# A nanobody against the N-terminal strands of a GFA family protein

The target was a GFA family protein from Myxococcia. Its site comprised the N-terminal tail, neighbouring strands and nearby acidic loops, and the binder was a 117-residue nanobody.

Target sequence: MTMLSGGCLCGGIRYALHAPIEGMDHCHCSMCRKAHGAAFATYGRVARSGHQLDDDEGLLERYRSSDAVTRSFCRRCGANLLFEHAAMPDAVFVPIGSLDGDPGLRPEAHIFVGSKAVWYDLQDALPRHDAYPPGLAD

Starting nanobody: QVQLQESGGGLVEAGGSLRLSCLGSGLITSFEVVGWFRQAPGKEREFVASIFISTGSTNYADSVKGRFTISRDNAKNTVYLQMSSLKPEDTAVYYCAGKERGEAAVWGQGTQVTVSS

Modelled complex:
């Protein structure tokens, strides 16, 4: 087991992961694209109990982007730090780009590809799913 | 490179208390976060508690919340795990680990805690 850490762009919010990343996916849904200003967002799934946030300055802001989804970000620098889904209350999803180093695993799939940006072409052989991977949200 | 050494383990009756110490060979303020983990025989190592060194922010596994307290004393260069209301299920080797930004974690060698019923 390793201990991973990361944070926002300005350094005001830090986090540590004390549980393994259980899966890593590229999400192409339209809200992920808008939230990150990118063709897709790469998330790692971690048990909620293994996610520790250090926010002494009170910079974390929460945004309910849909009925089921809350996205948390640094209100000072804008960096997205957490994705939470009401159907998966025991998990949190971490934007992998906010880690300080190599998580030790690689993306497993592209998800929500039905909402993929029309200007971006997938070039790899990773599995593609129209929604969540089989078994995650059943 | 800072090394970590655990101490304070031993045998204790259920309901009892122990305090574990994690001493750094160099300044523990070089770590961003220090944590306690445990491994029971035949099980994977699991998270117990952690503390961000500069802010004192703490986190606990659900199984130990309300019974265990992590703290640090920068002057003594030590992180503590105060364990109370111990249960046989708490029997394990306890490890401390420290992480600097951008570096791999440093692990101690472990200290045995045995809780008898």
């Amino acid at each position: 087991m390793t201990m991973l850490s990361g944070g926002c762009l300005c350094g005001g919010i830090r986090y540590a992961l004390h549980a393994p990343i259980e899966g890593m996916d590229h999400c192409h849904c339209s809200m992920c694209r808008k939230a990150h200003g990118a063709a897709f967002a790469t998330y790692g799934r971690v048990a909620r109990s293994g996610h520790q946030l250090d926010d002494d300055e009170g910079l974390l802001e929460r945004y309910r982007s849909s009925d089921a989804v809350t996205r948390s970000f640094c209100r000072r620098c804008g960096a997205n730090l957490l994705f939470e889904h009401a159907a998966m209350p025991d998990a949190v999803f971490v934007p992998i780009g906010s880690l300080d180093g190599d998580p030790g695993l690689r993306p497993e799939a592209h998800i929500f590809v039905g909402s993929k940006a029309v200007w971006y072409d997938l070039q790899d052989a990773l599995p593609r799913h129209d929604a969540y991977p089989p078994g995650l949200a059943d | 490179q800072v090394q970590l050494q655990e101490s304070g383990g031993g045998l204790v009756e259920a309901g009892g208390s122990l305090r574990l110490s994690c001493l750094g060979s160099g300044l523990i303020t070089s770590f961003e976060v220090v944590g306690w983990f445990r491994q029971a025989p035949g099980k994977e190592r699991e998270f117990v508690a952690s503390i961000f060194i500069s802010t004192g922010s703490t986190n606990y596994a659900d199984s130990v919340k309300g019974r265990f307290t992590i703290s640090r004393d920068n002057a003594k260069n030590t992180v503590y795990l105060q364990m109370s209301s111990l249960k046989p299920e708490d029997t394990a080797v306890y490890y401390c680990a420290g992480k600097e930004r951008g570096e791999a974690a440093v692990w101690g060698q472990g200290t045995q805690v045995t809780v008898s019923s």

All structures and binding outcomes here were computed, and none was measured. Residues are numbered sequentially along each chain, not by an antibody scheme.

The target offered greasy side chains at Met1, Met3 and Ala16, polar ones at Ser5, His18 and Gln52, and charges at Arg14, Asp54, Asp56 and Asp100. The nanobody met them with its three binding loops (CDR1, CDR2 and CDR3) and several aromatic framework residues. Each variant was built from, and compared with, the best design so far, called the current lead.

## CDR2 along the target's His18, Gln52 and Asp54

The first variant changed the binder's serine 50 to arginine, threonine 55 to serine and alanine 97 to valine. In CDR2, Ser50 had hydrogen-bonded to the target's His18 and Gln52, and Thr55 to its Asp54. Ala97, in CDR3, had grazed target Met3. The modelled interaction became much weaker, and no reliable binding arrangement emerged. Arginine may have been too long for the space serine occupied, though the other mutations could have contributed.

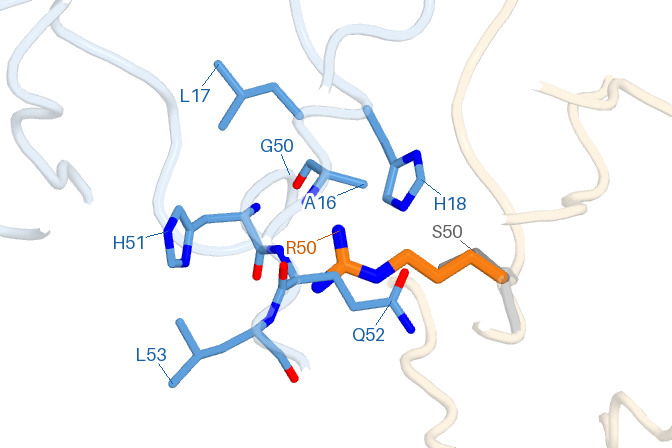
Serine 50 to arginine is overlaid on the lead's pose near His18 and Gln52, with the old side chain gray, the new one orange and target residues blue. Throughout, dashed lines are the polar contacts of just the one model drawn; the discussion ignores those that don't recur across predictions.

Next came valine 33 to methionine and serine 50 to glutamine. Val33, in CDR1, had rested on the target's Met3 and Ala16, while Ser50 had bridged its His18 and Gln52. This pair weakened the predicted interaction. Met33 kept both partners, but Gln50 bonded only to His18. The binder's Glu32 also lost its bond to target Ser5, and its Phe52 left target Arg14 and Ala16, suggesting that the longer side chains disturbed the fit.

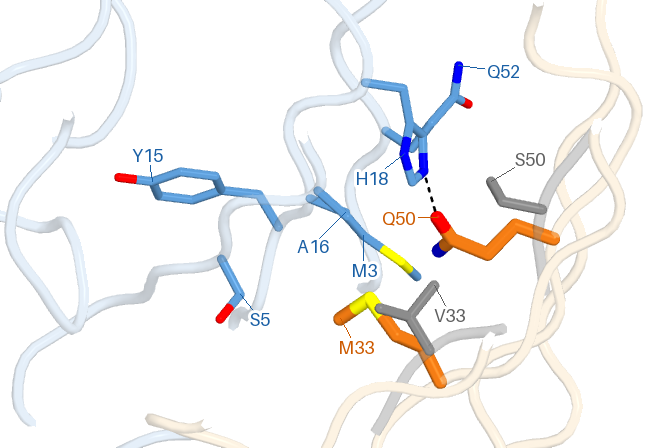
Valine 33 to methionine and serine 50 to glutamine appear with target Met3, Ala16, His18 and Gln52.

Another variant combined threonine 55 to asparagine with alanine 97 to valine. Thr55 had lain against the target's Asp54 and Asp56, and Ala97 had just reached its Met3. The computed interaction got weaker. Yet Asn55 hydrogen-bonded to both aspartates, and Val97 settled on Met3. Apart from lost packing against Asp54, the contacts offered little explanation.

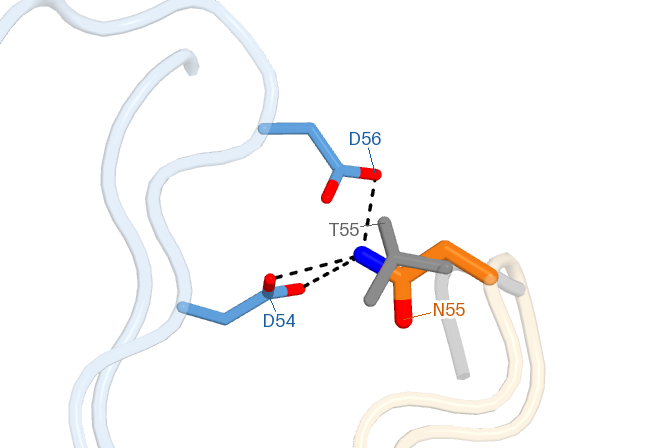
Threonine 55 to asparagine is shown beside target Asp54 and Asp56.

## The loops around the target's Met3, Arg14 and Asp100

Glycine 35 to lysine was then paired with arginine 101 to glycine. Gly35, in CDR1, had brushed target Met3, and Arg101, in CDR3, had leaned on target Arg14 despite their shared positive charge. The result was a far weaker modelled interaction, with no dependable pose. Burying lysine's charge beside a methionine was a plausible cost, and glycine may have loosened CDR3.

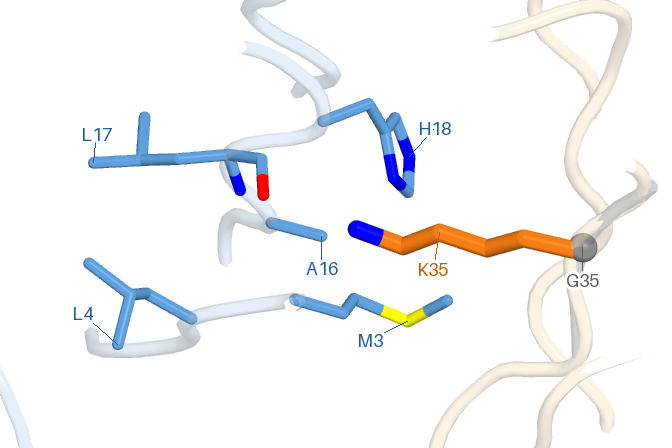
Glycine 35 to lysine is overlaid on the lead's pose near target Met3, Ala16 and His18.

The following variant carried glutamate 32 to asparagine, threonine 55 to tyrosine and alanine 105 to leucine. Glu32, in CDR1, had formed a salt bridge with target Arg14 and a hydrogen bond with target Ser5. Thr55 had bonded to target Asp54, and Ala105, in CDR3, had skimmed target Met3. Predicted binding weakened sharply, and the nanobody could not be placed with confidence. A neutral asparagine cannot replace a salt bridge, and either bulky newcomer might have crowded the interface.

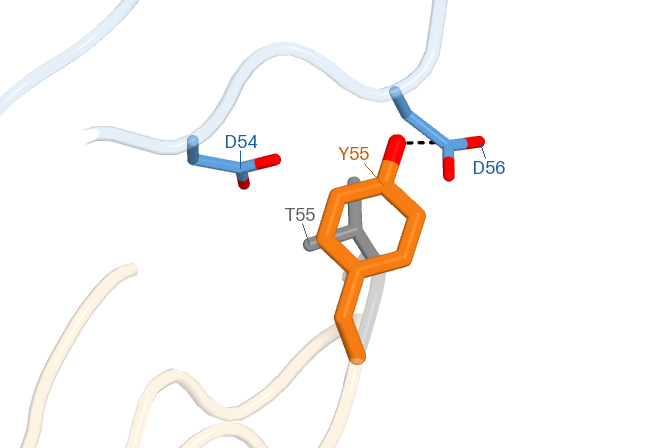
Threonine 55 to tyrosine is drawn with target Asp54 and Asp56.

Serine 50 to tyrosine, arginine 101 to serine and glycine 102 to lysine came together. On the target, Ser50 had held His18 and Gln52, Arg101 had touched Arg14, and Gly102 had grazed Asp100. The modelled interaction came out weaker, and the nanobody adopted a different pose. Tyr50 now met target Asp130 and Tyr132, Ser101 bonded to target His85, and Lys102 formed a salt bridge with target Asp25. Tyrosine perhaps did not fit the original site.

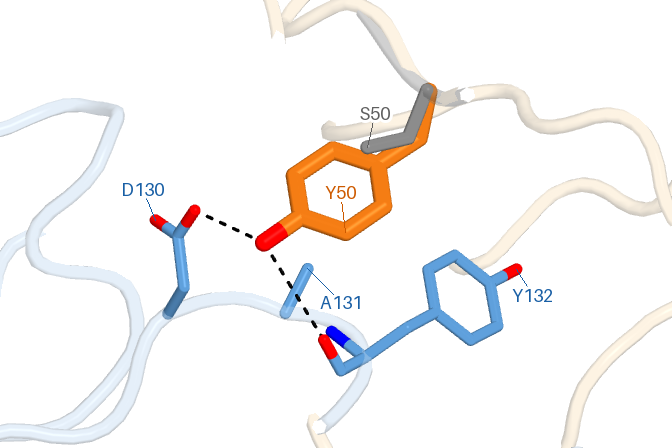
Serine 50 to tyrosine appears near target Asp130, Ala131 and Tyr132, with the earlier binder overlaid on the variant's pose.

Still on the starting design, a variant changed glycine 35 to valine, asparagine 59 to histidine and glycine 102 to asparagine. The glycines had scarcely reached target Met3 and Asp100, respectively, while Asn59, in CDR2, had rested on target Gln52. The modelled interaction got stronger, making this the current lead. Val35 pressed against Met3, Asn102 against Asp100, and His59 stayed on Gln52, although the binder's Val33 let go of Met3 and its Ser50 of target His18. Filling the space beside the glycines probably helped, but no mutation was tested alone.

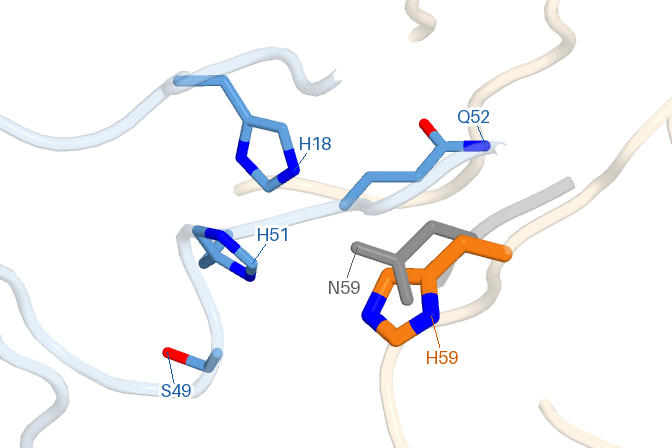
Asparagine 59 to histidine is shown with target His18, Ser49, His51 and Gln52.

## The target's N-terminus and neighbouring strands

The new lead received threonine 58 to serine, lysine 99 to glutamate and alanine 105 to valine. Thr58, in CDR2, had lacked a steady partner. In CDR3, Lys99 had lain along target Met3 and Leu4, and Ala105 had by now settled on Met3. A much weaker predicted interaction followed, without a trustworthy pose. The charge reversal or valine's branching may have upset the fit around Met3.

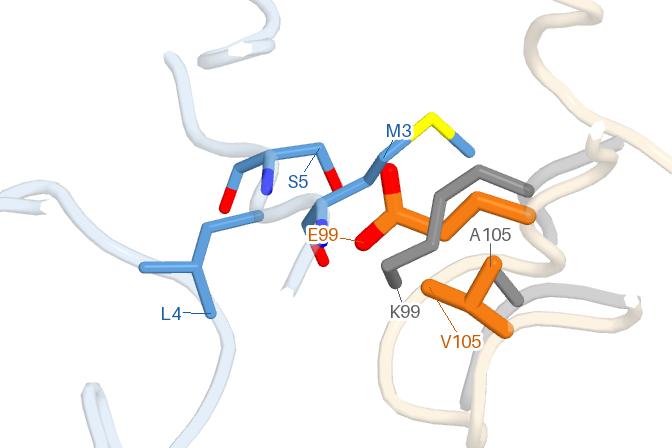
Lysine 99 to glutamate and alanine 105 to valine appear beside target Met3, Leu4 and Ser5.

The next mutations were phenylalanine 52 to valine, threonine 55 to serine and alanine 105 to valine. The binder's Phe52, in CDR2, had spread across the target's Tyr15, Ala16, Gln52 and Asp54, with Thr55 on its two nearby aspartates and Ala105 on its Met3. In the model, the interaction weakened greatly and the pose became uncertain. Valine probably could not span two strands as the aromatic ring had, though its effect was not isolated.

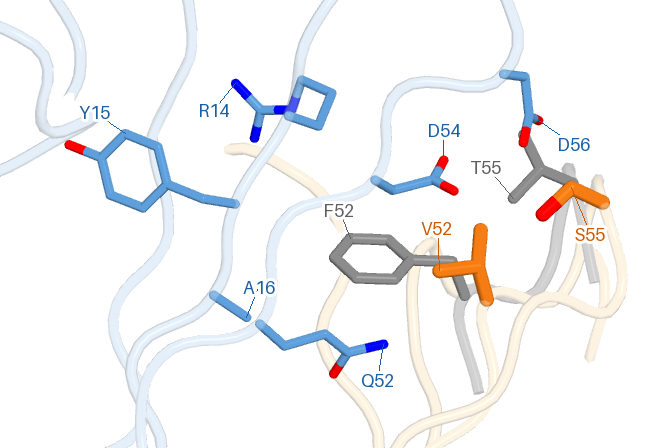
Phenylalanine 52 to valine and threonine 55 to serine are drawn with target Tyr15, Ala16, Gln52, Asp54 and Asp56.

Valine 35 to leucine was tried with glutamate 103 to glycine. Val35 had touched target Met3, whereas Glu103, in CDR3, had made no lasting contact. This strengthened the computed interaction, and both mutations passed into the current lead. Leu35 reached target His18 as well as Met3, while Gly103 had no steady partner. The backbone of binder Arg101 gained a bond to target Ser5, and framework Trp107 gained contact with Met3. Leucine's reach seemed a likely reason, though glycine may also have let CDR3 settle.

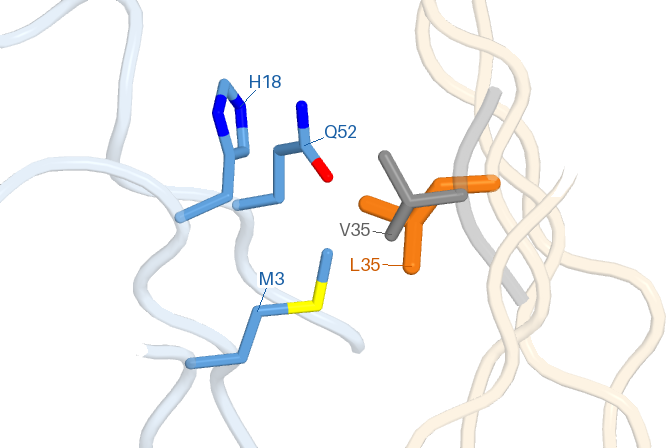
Valine 35 to leucine is shown among target Met3, His18 and Gln52.

From that lead came leucine 35 to glycine, lysine 99 to alanine and alanine 105 to threonine. All three old residues had touched target Met3, with Leu35 also on its His18 and Lys99 on its Leu4. The modelled interaction was far weaker. Gly35 hardly reached Met3, Ala99 kept Met3 but lost Leu4, and Thr105 bonded to the Met3 backbone. Binder Glu32 also lost its bond to target Ser5. Removing leucine plausibly reopened a hollow in the interface.

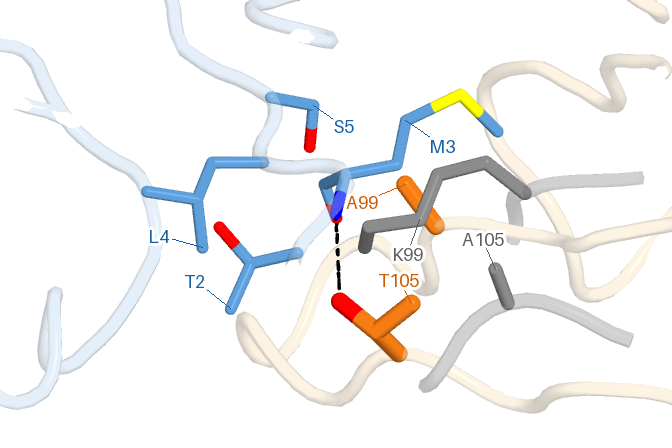
Lysine 99 to alanine and alanine 105 to threonine appear with target Thr2, Met3, Leu4 and Ser5.

## The polar edges and the centre of the site

Glutamate 32 to tyrosine, histidine 59 to leucine and alanine 105 to valine made up another variant. Glu32 had held target Ser5 and Arg14, His59 had touched target Gln52 and bonded to the Leu53 backbone, and Ala105 had rested on target Met3. The predicted interaction weakened steeply, leaving no convincing pose. Lost polar pairing was a likely cause, since tyrosine lacks glutamate's charge and leucine's side chain cannot hydrogen-bond.

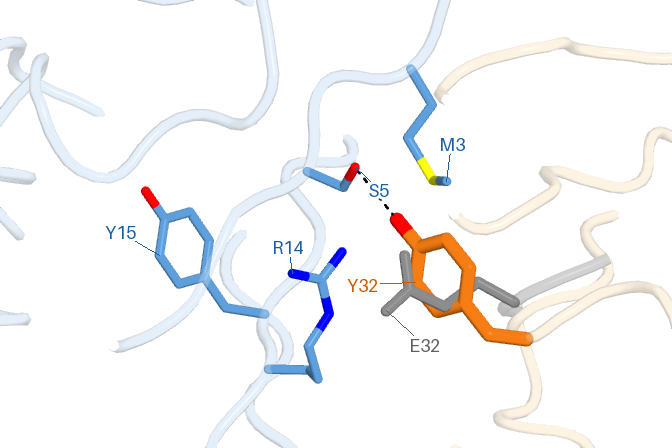
Glutamate 32 to tyrosine is drawn near target Met3, Ser5, Arg14 and Tyr15.

A further variant changed serine 54 to arginine, histidine 59 back to asparagine and lysine 99 to alanine. Ser54, in CDR2, had made no consistent contact, His59 had met target Gln52 and Leu53, and Lys99 had covered target Met3 and Leu4. The modelled interaction grew stronger, and this became the current lead. Arg54 only brushed target Asp54, Asn59 preserved histidine's contacts, and Ala99 stayed on Met3. The binder's Ser50 now packed against Gln52 and its Ser57 bonded to Asp54, so CDR2 may have seated more closely. Ala99's presence here suggested that the earlier loss with it owed more to Gly35 or Thr105.

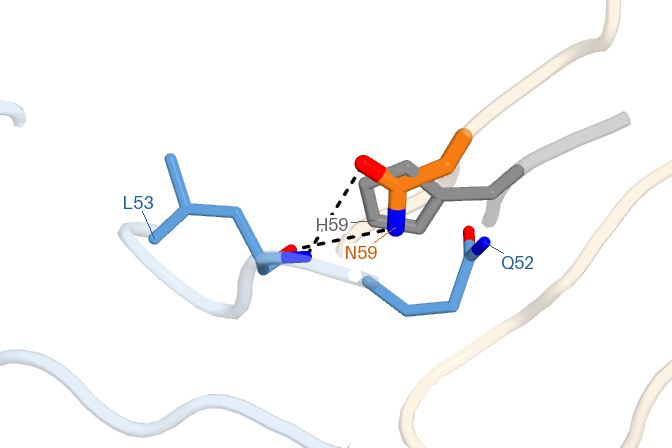
Histidine 59 to asparagine is shown beside target Gln52 and Leu53.

Leucine 35 to tryptophan was combined with threonine 55 to glutamine. Leu35 had sat against target Met3 and His18, and Thr55 had bonded to target Asp54 while touching Asp56. Computed binding became far weaker. Trp35 added contact with target Met1 and a bond to His18, but Gln55 lost the Asp54 bond, and the binder's Glu32 and Asn102 each lost a bond to target Ser5. The large ring may have wedged the surfaces out of register.

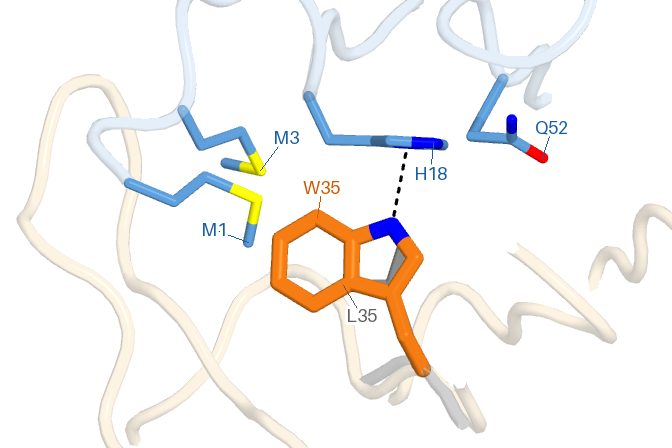
Leucine 35 to tryptophan appears with target Met1, Met3, His18 and Gln52.

Leucine 35 to methionine was accompanied by serine 50 to lysine and serine 57 to glycine. Leu35 had covered target Met3 and His18, Ser50 had bonded to target Gln52, and Ser57 to target Asp54 and the Asp56 backbone. The modelled interaction got much weaker, with no well-defined pose. Crowding by lysine would fit the other variants at position 50, although glycine also removed a bonding hydroxyl.

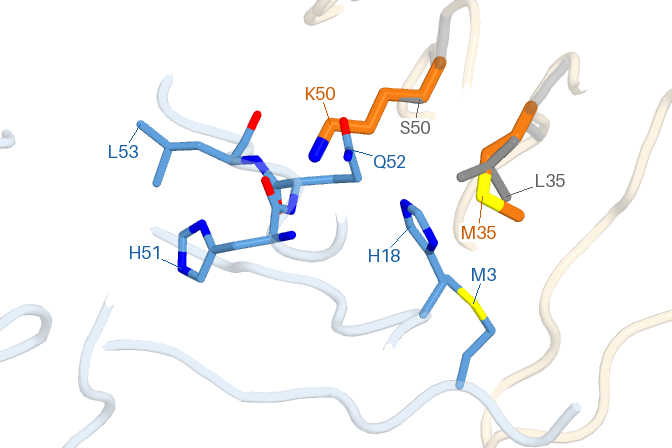
Leucine 35 to methionine and serine 50 to lysine are overlaid on the lead's pose near target Met3, His18 and Gln52.

## The whole interface

The best design was the lead carrying Leu35, Arg54, Ala99, Asn102 and Gly103. Its modelled interaction was far stronger than the starting design's, and its interface was confidently predicted.

Final nanobody: QVQLQESGGGLVEAGGSLRLSCLGSGLITSFEVVLWFRQAPGKEREFVASIFIRTGSTNYADSVKGRFTISRDNAKNTVYLQMSSLKPEDTAVYYCAGAERNGAAVWGQGTQVTVSS

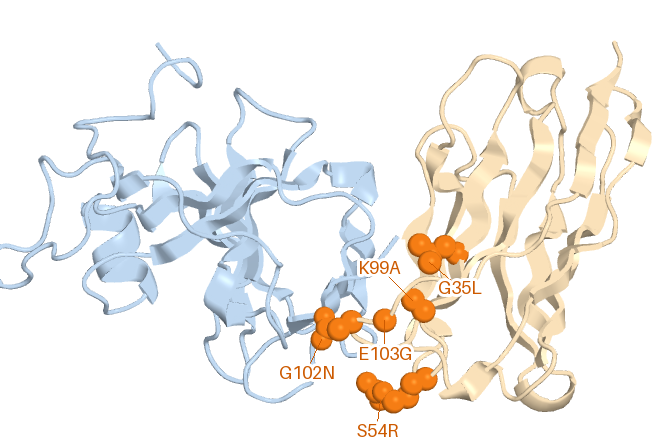
The final complex shows the target in pale blue and the binder in pale orange, with side chains that differ from the start as orange spheres.

The predictions favored a medium-sized aliphatic residue at binder position 35, preferably leucine, against the target's Met3 and His18. Around it, framework Phe37 and Phe47 covered His18, Trp107 met target Met1, and the aromatic Phe52 spanned two target strands. CDR3 followed the target's N-terminus, with Asn102 and Gly103 making backbone hydrogen bonds to Met3, and Ala105 to Met1.

At the edges, the predictions favored an acidic Glu32 facing target Arg14 and Ser5, and short polar residues (Ser50, Thr55, Ser57 and Asn59) along the target's stretch from Gln52 to Asp56. They argued against enlarging binder Ser50 or Ala105, replacing Glu32, Phe52 or Thr55, and putting lysine or tryptophan at position 35. Because mutations always came in groups, each of these preferences remained an inference.